Side-chain replacements in a nanobody against fluoroacetyl-CoA thioesterase

The target, a bacterial fluoroacetyl-CoA thioesterase: MLEKGLTCQSRTVVAADNTAAEMGSGDLPVFATPAMVALMENAAMRAVAAALPAGSTTVGAEMNVTHIKPSGAGAEITATAVLAEVEGRKLTFNVGARDAEGMIGEGVHIRYIVDREKFMSKVK

The starting binder, a nanobody of 118 residues: EVQLVESGGGLVQPGGSLRLSCAASDYPLSNYSPGWYRQAPGKGREFVAAINTNGSTLYADSVKGRFTISRDNSKNTVYLQMNSLRAEDTAVYYCAARQRGNIFKLYWGQGTQVTVSS

This is the structural model for those sequences.
């Protein structure tokens, strides 16, 4: 059942492949902001996946977040997404990310429920 | 499902060296960023070293200059050369890698014990 409060966590570790220097989003070897955003989006997608109708998925539309604390190599990052609103096909999530020392980012993410085949048919 | 198997652990005196190996089966490590992590008794698992697909390396500050990560793609194997070992390096060492289809999830080996003691 698709309802407010659905939640999921996604985890990663800061390593060579997800630093700002490696991803090109900065030149320091710290956890990249785009990597944090991707982890939050992954948590949101997974939070509702089992509650969707057959043949449906969600696609991301907006990500409005802050990244307020750097995390160095070896840090374990946990993103949490919580479904805050359901308005037809529009899903609004509260998202956050933490390392071992506390919050490193938070904000709001919007996804839309789409039919897989119909959505892909329009991608050309 | 990826399977990672570590080897090369053992008992060594302070100042000694060991070389750990991590062999992967059922998927190519060359397309991912494998790494080494360790866990001492009563502590959380900590990052040691990683190597990405273009050969760039990343090390924990506590091991820089003493440990070297490398890989041999022809053997689908990643290595950790550990030199100048100290008692605080005593831990179970785990190999980990991300797998295609879930780039946020690390898959772990069973671990190999390294004990540095006189």
């Amino acid at each position: 059942m698709l309802e407010k409060g659905l939640t999921c966590q996604s985890r990663t570790v800061v390593a060579a492949d997800n630093t700002a220097a490696e991803m090109g989003s900065g030149d320091l070897p710290v956890f990249a902001t785009p990597a944090m955003v991707a982890l939050m989006e992954n948590a949101a997608m997974r939070a509702v996946a089992a509650a969707l109708p057959a043949g449906s998925t969600t696609v991301g539309a907006e990500m409005n977040v802050t990244h307020i604390k750097p995390s160095g190599a070896g840090a374990e990052i946990t993103a949490t997404a919580v479904l805050a609103e359901v308005e037809g096909r529009k899903l609004t999530f509260n998202v956050g990310a933490r390392d071992a020392e506390g919050m490193i980012g938070e904000g709001v993410h919007i996804r839309y429920i789409v039919d897989r085949e119909k959505f892909m048919s329009k991608v050309k | 499902e990826v399977q990672l198997v570590e080897s090369g652990g053992g008992l060594v005196q302070p100042g000694g060296s060991l070389r750990l190996s991590c062999a992967a089966s059922d998927y190519p490590l060359s397309n991912y960023s494998p790494g080494w992590y360790r866990q001492a008794p009563g502590k959380g698992r900590e990052f040691v070293a990683a190597i990405n697909t273009n050969g760039s390396t990343l090390y924990a500050d506590s091991v820089k200059g003493r440990f070297t990560i490398s890989r041999d793609n022809s053997k689908n194997t990643v290595y950790l050369q550990m030199n100048s070992l100290r008692a605080e390096d005593t831990a179970v060492y785990y190999c980990a890698a991300r797998q295609r289809g879930n780039i946020f999830k690390l898959y772990w080996g069973q671990g190999t014990q390294v004990t540095v003691s006189s």

The site centres on target residues Thr12 to Glu22, with Ala38, Leu39 and Asn42 from a helix and Ala73 and Gly74 nearby. Numbering is sequential along each chain and follows no antibody scheme. All structures and outcomes here are computed predictions, untested by experiment. Each trial makes replacements in the binder and is compared with the working design, the best version so far.

Trial 1. Gly101 in CDR3 has no steady target contact. Is p.Gly101Ala predicted to harm or help the complex?

Result: Neither; it is roughly neutral and is not kept. Ala101 also stays clear of the target. Elsewhere, binder Asn52 meets target Asp17, and binder Asn54 and Ser56 gain hydrogen bonds to target Glu22, without evident benefit.

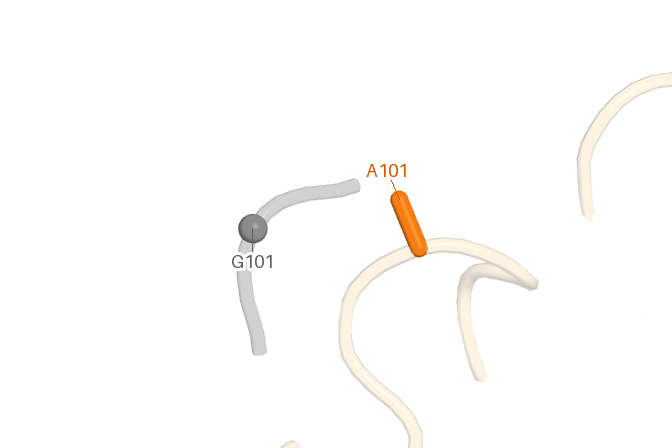
The p.Gly101Ala site, old binder overlaid on the new pose, in the close-up colours of gray for old side chains, orange for new and blue for target residues, none of which is near enough to draw here. The close-ups each come from a single predicted structure, whose polar contacts are dashed; the text counts only contacts that most of the models share.

Trial 2. Asn52 in CDR2 rests against target Glu22 and hydrogen-bonds to it. How does p.Asn52Ser affect the computed favourability of binding?

Result: It rises greatly, and this becomes the working design. Ser52 keeps both Glu22 contacts and adds packing against target Ala16, as does binder Ala50. Binder Asn54 and Ser56 also bond to Glu22, though that brought no gain in trial 1. The shorter side chain probably lets CDR2 sit more snugly.

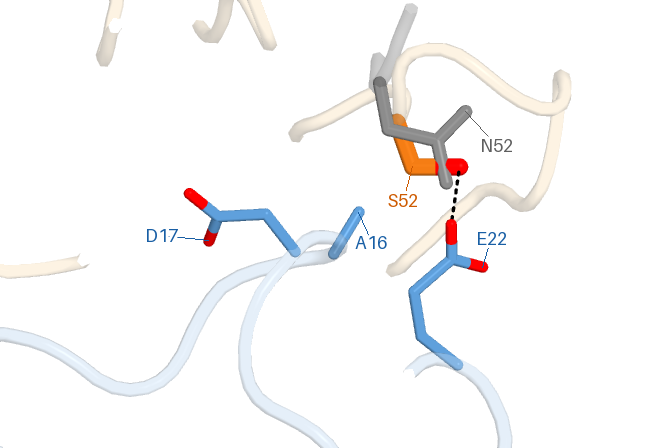
The p.Asn52Ser replacement with target Ala16, Asp17 and Glu22.

Trial 3. Tyr59 in CDR2 only grazes target Ala73. What does p.Tyr59Ile do to target engagement?

Result: Engagement is predicted to weaken, so Tyr59 stays. Ile59 has no steady target contact. So faint a lost contact hardly explains the drop.

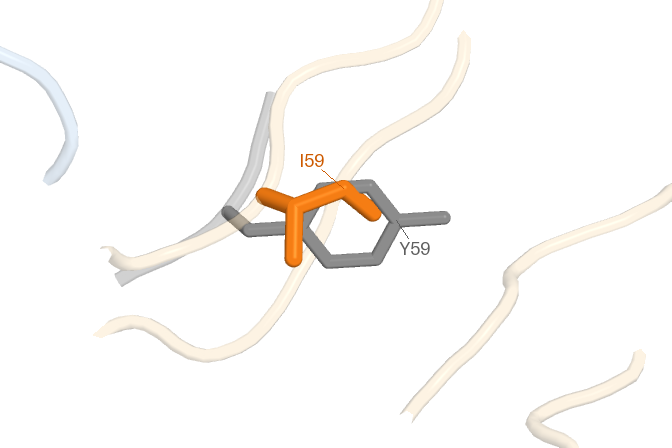
The p.Tyr59Ile site, with no target residue near enough to draw.

Trial 4. Ile51 in CDR2 just brushes target Ala16. Is the p.Ile51Trp variant expected to bind worse?

Result: Yes, far worse, with no reliable pose, and it is dropped. This position usually faces the nanobody core, where a large indole could distort the base of CDR2.

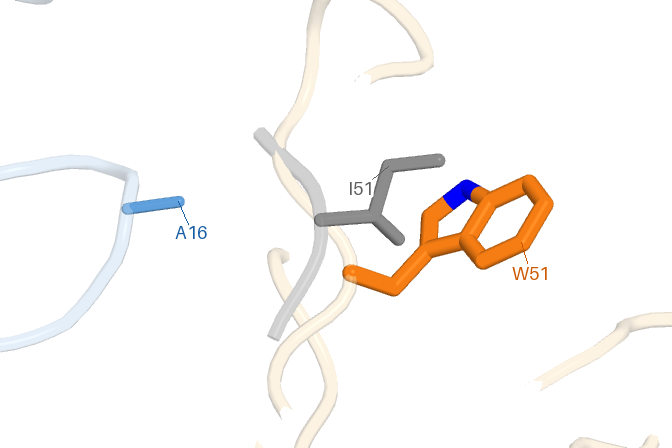
The p.Ile51Trp replacement with target Ala16.

Trial 5. Ser52 packs against target Ala16 and Glu22 and hydrogen-bonds to the latter. True or false: p.Ser52Phe makes a weaker predicted binder.

Result: True, much weaker, so Ser52 stays. The binder cannot be placed with confidence. Phenylalanine offers no side-chain hydrogen bond and probably overfills a space that suits serine better than even asparagine.

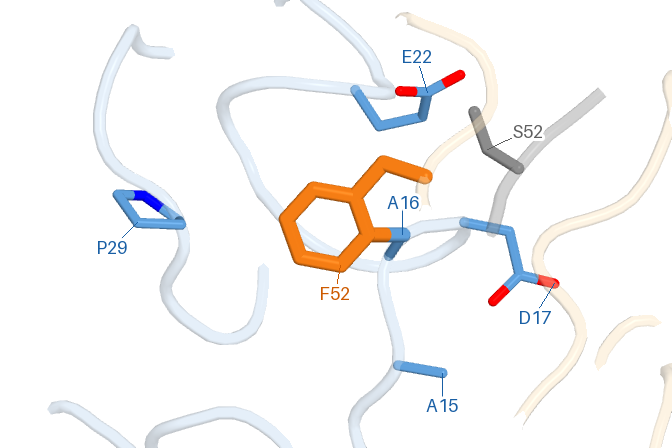
The p.Ser52Phe replacement with target Ala16, Asp17, Glu22 and their neighbours.

Trial 6. Ala50 in CDR2 lies against target Ala15 and Ala16. Ile103 in CDR3 contacts target Asn18 and Ala35, and its backbone hydrogen-bonds to target Thr12. How does p.Ala50Val/p.Ile103Met compare with the working design in predicted affinity?

Result: It falls far short, gives no dependable pose and is set aside. Branched valine may crowd the target loop, but the two effects cannot be separated.

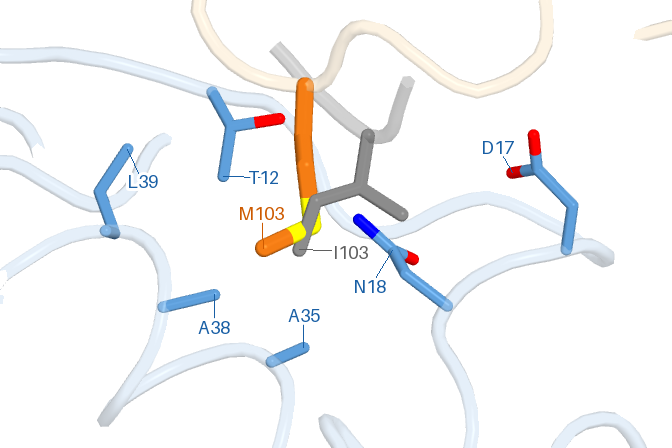
The p.Ile103Met replacement with target Thr12, Asn18, Ala35 and their neighbours.

Trial 7. Ser52 contacts target Ala16 and bonds to Glu22, while Leu58 in CDR2 covers target Ala15, Ala16 and Ala73. Is p.Ser52Ala/p.Leu58Phe predicted to harm or help the complex?

Result: It is very harmful, leaves the pose uncertain and is discarded. Alanine removes the bonding hydroxyl, and phenylalanine may be too large for the alanine patch. Either or both could be responsible.

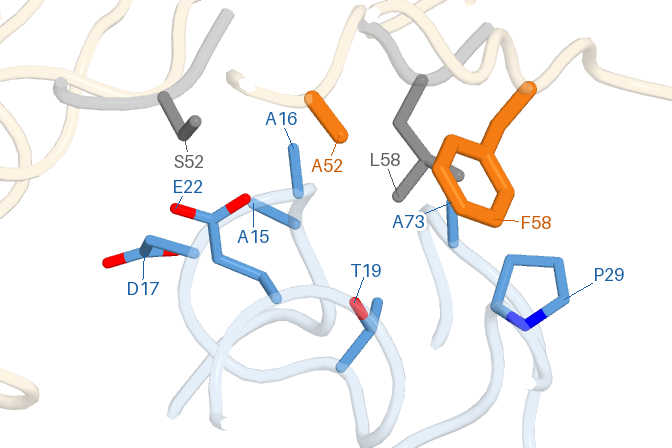
The p.Ser52Ala/p.Leu58Phe replacements with target Ala15, Ala16, Glu22 and Ala73, among others.

Trial 8. Ser56 in CDR2 hydrogen-bonds to target Glu22. How does p.Ser56Tyr affect the computed favourability of binding?

Result: It falls sharply, so Ser56 stays. Tyr56 packs against target Ala16, Ala21 and Glu22, but the hydrogen bond is gone. Added surface apparently cannot replace a hydroxyl well placed beside the carboxylate.

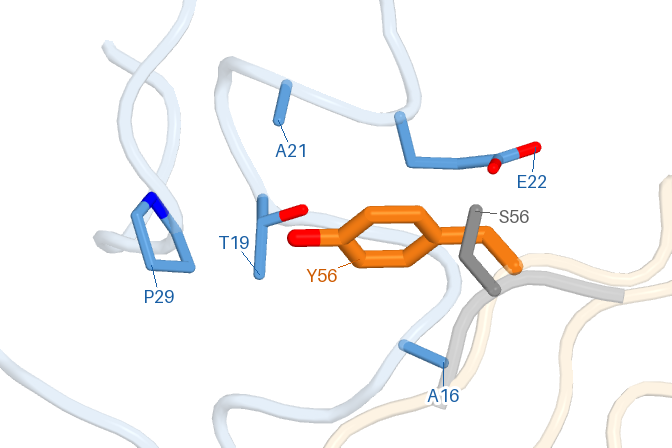
The p.Ser56Tyr replacement with target Ala16, Ala21, Glu22 and their neighbours.

Trial 9. Asn54 in CDR2 also hydrogen-bonds to target Glu22. What does p.Asn54Asp do to target engagement?

Result: Predicted engagement is much weaker, with no trustworthy pose, and Asn54 stays. Aspartate is nearly the same shape, but swaps a hydrogen-bond donor for a negative charge that probably repels Glu22.

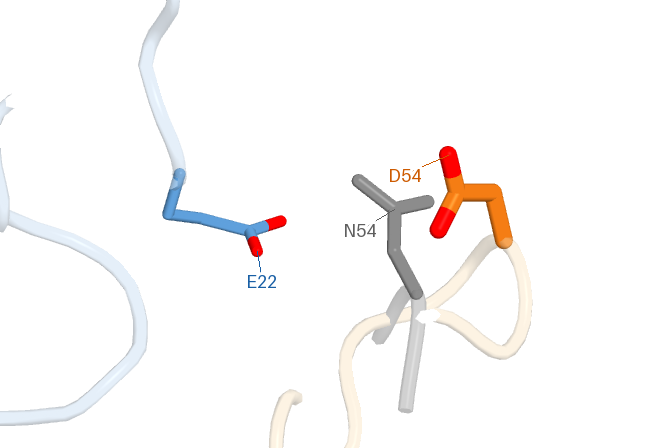
The p.Asn54Asp replacement with target Glu22.

Trial 10. Arg98 in CDR3 forms a salt bridge with target Asp17 and hydrogen-bonds to target Thr12 and the backbone of Val13. Is the p.Arg98Gln variant expected to bind worse?

Result: Yes, far worse, so Arg98 stays. No convincing pose emerges. Glutamine is shorter and uncharged, and presumably cannot tie those target residues together as the guanidinium group does.

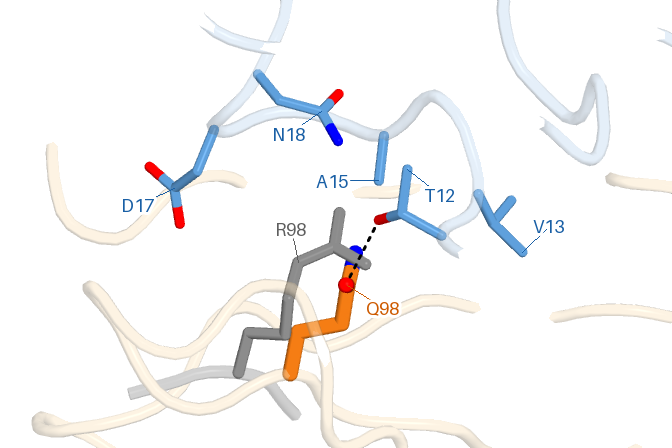
The p.Arg98Gln replacement with target Thr12, Val13, Asp17 and their neighbours.

Trial 11. Leu58 covers target Ala15, Ala16 and Ala73, while Ile103 meets target Asn18 and Ala35 and bonds through its backbone to Thr12. True or false: p.Leu58Phe/p.Ile103Arg makes a weaker predicted binder.

Result: True, much weaker; the pose is unresolved and the pair is dropped. Phe58 also features in trial 7, which makes it suspect, but it is never tried alone. A charge at binder position 103 could also be costly.

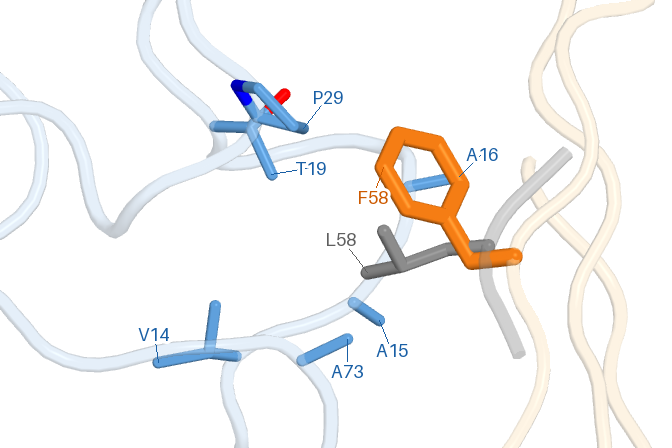
The p.Leu58Phe replacement with target Ala15, Ala16, Ala73 and their neighbours.

Trial 12. Asn54 donates a hydrogen bond to target Glu22. How does p.Asn54Arg compare with the working design in predicted affinity?

Result: It outperforms the working design and takes its place. Arg54 only skims Glu22 in this model, so direct contact does not explain the gain. Attraction between opposite charges is plausible, and fits the loss seen with aspartate.

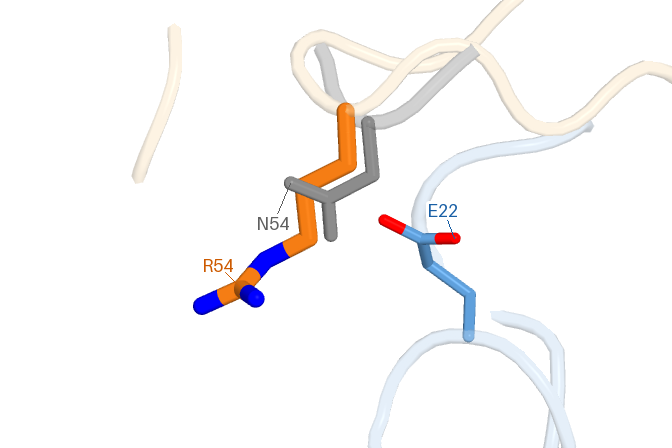
The p.Asn54Arg replacement with target Glu22.

Trial 13. Neither Tyr32 in CDR1 nor Lys105 in CDR3 steadily touches the target. Is p.Tyr32Phe/p.Lys105Thr predicted to harm or help the complex?

Result: Neither; the pair is about neutral and is not kept. Both new residues remain off the interface, which probably explains the tolerance.

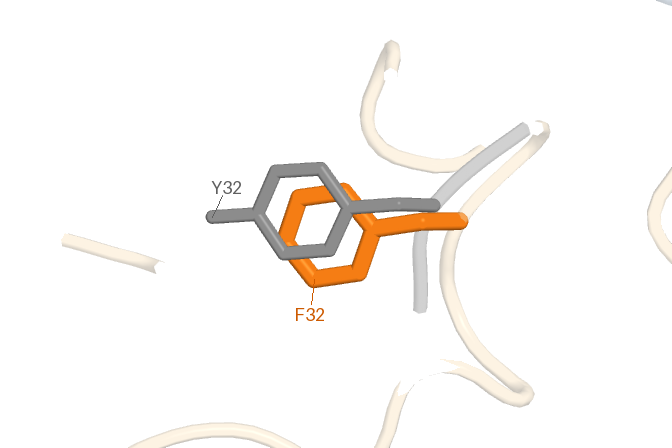
The p.Tyr32Phe site, with no target residue near enough to draw.

Trial 14. Ala50 now rests against target Ala16. How does p.Ala50Ser affect the computed favourability of binding?

Result: It goes up, and this becomes the working design. Ser50 hydrogen-bonds to the backbone of Ala16. It probably succeeds by adding a polar partner for the loop with very little extra bulk.

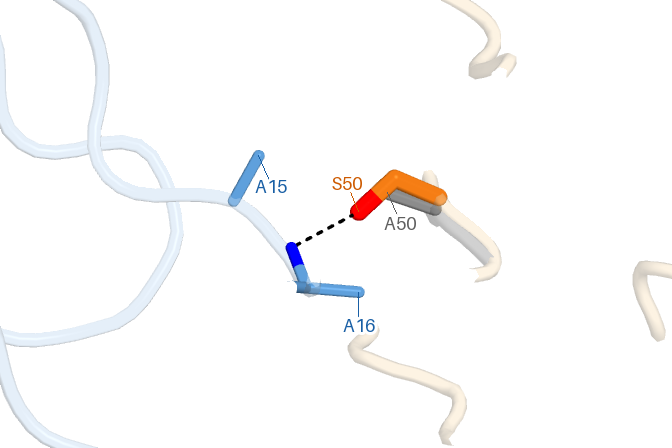
The p.Ala50Ser replacement with target Ala15 and Ala16.

Trial 15. In CDR3, Gln99 has no steady target contact, while Ile103 touches target Asn18 and Ala35 and bonds through its backbone to Thr12. What does p.Gln99His/p.Ile103Pro do to target engagement?

Result: Engagement is predicted to strengthen, and both replacements join the working design. His99 makes no lasting contact and Pro103 merely brushes Thr12, so the contacts do not account for the gain. Proline might stiffen CDR3 in a useful shape, but neither replacement can be credited alone.

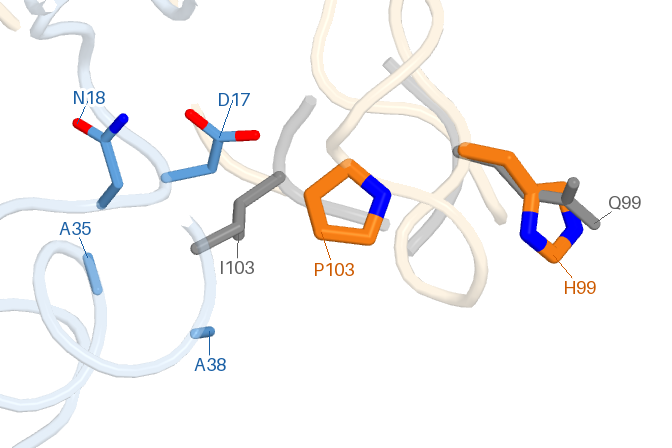
The p.Gln99His/p.Ile103Pro replacements with target Asp17, Asn18, Ala35 and Ala38.

Trial 16. Asn31 in CDR1 makes no steady target contact. Is the p.Asn31Asp variant expected to bind worse?

Result: No, about equally, and Asn31 stays. Asp31 is also clear of the target, probably why this charge is tolerated where Asp54 is not.

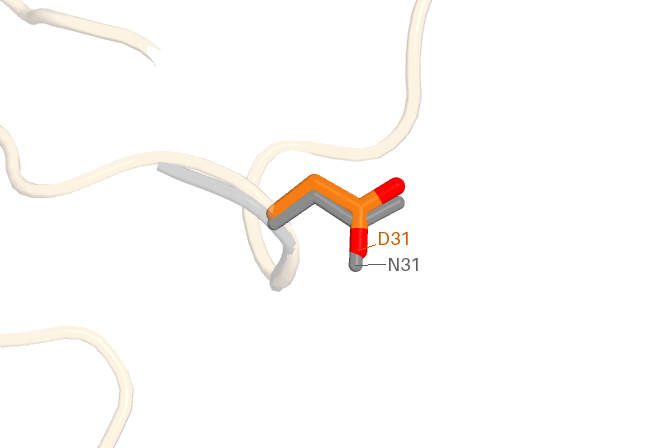
The p.Asn31Asp site, with no target residue near enough to draw.

The best design overall comes from trial 15 and carries p.Ala50Ser/p.Asn52Ser/p.Asn54Arg/p.Gln99His/p.Ile103Pro. It is predicted to bind far better than the start, with a confidently modelled interface.

Its sequence: EVQLVESGGGLVQPGGSLRLSCAASDYPLSNYSPGWYRQAPGKGREFVASISTRGSTLYADSVKGRFTISRDNSKNTVYLQMNSLRAEDTAVYYCAARHRGNPFKLYWGQGTQVTVSS

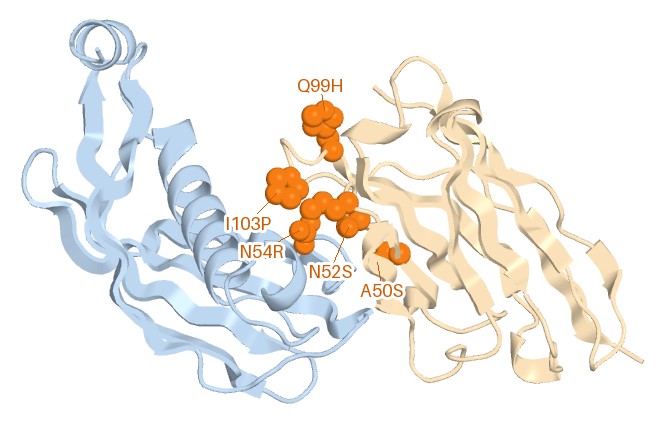
The whole final complex, with the target pale blue, the binder pale orange and the side chains that differ from the start as orange spheres.

The predictions favor a binder that answers the target's two acidic residues, Asp17 and Glu22. Binder Arg98 pairs with Asp17 while bonding to target Thr12 and Val13. Glu22 takes hydrogen bonds from small hydroxyl side chains at binder positions 52 and 56. In the final model, binder Arg54 adds a salt bridge to Glu22 and a hydrogen bond to its backbone. Another serine, at binder position 50, suits the backbone of target Ala16.

Nonpolar packing completes the modelled interface: binder Leu58 on target Ala15, Ala16 and Ala73, Phe47 on Ala15, Ala73 and Gly74, Tyr37 on Val13, and Phe104 on Ala38, Leu39 and Asn42. The last three binder positions are never varied, so their preferences are unknown. His99 and Pro103 are supported only as a pair.

The predictions argue against aromatic bulk at binder positions 51, 52 and 56, and possibly 58, as well as negative charge at 54, glutamine at 98 and isoleucine at 59. The replacements tried at 31, 32, 101 and 105, away from the target, make little predicted difference.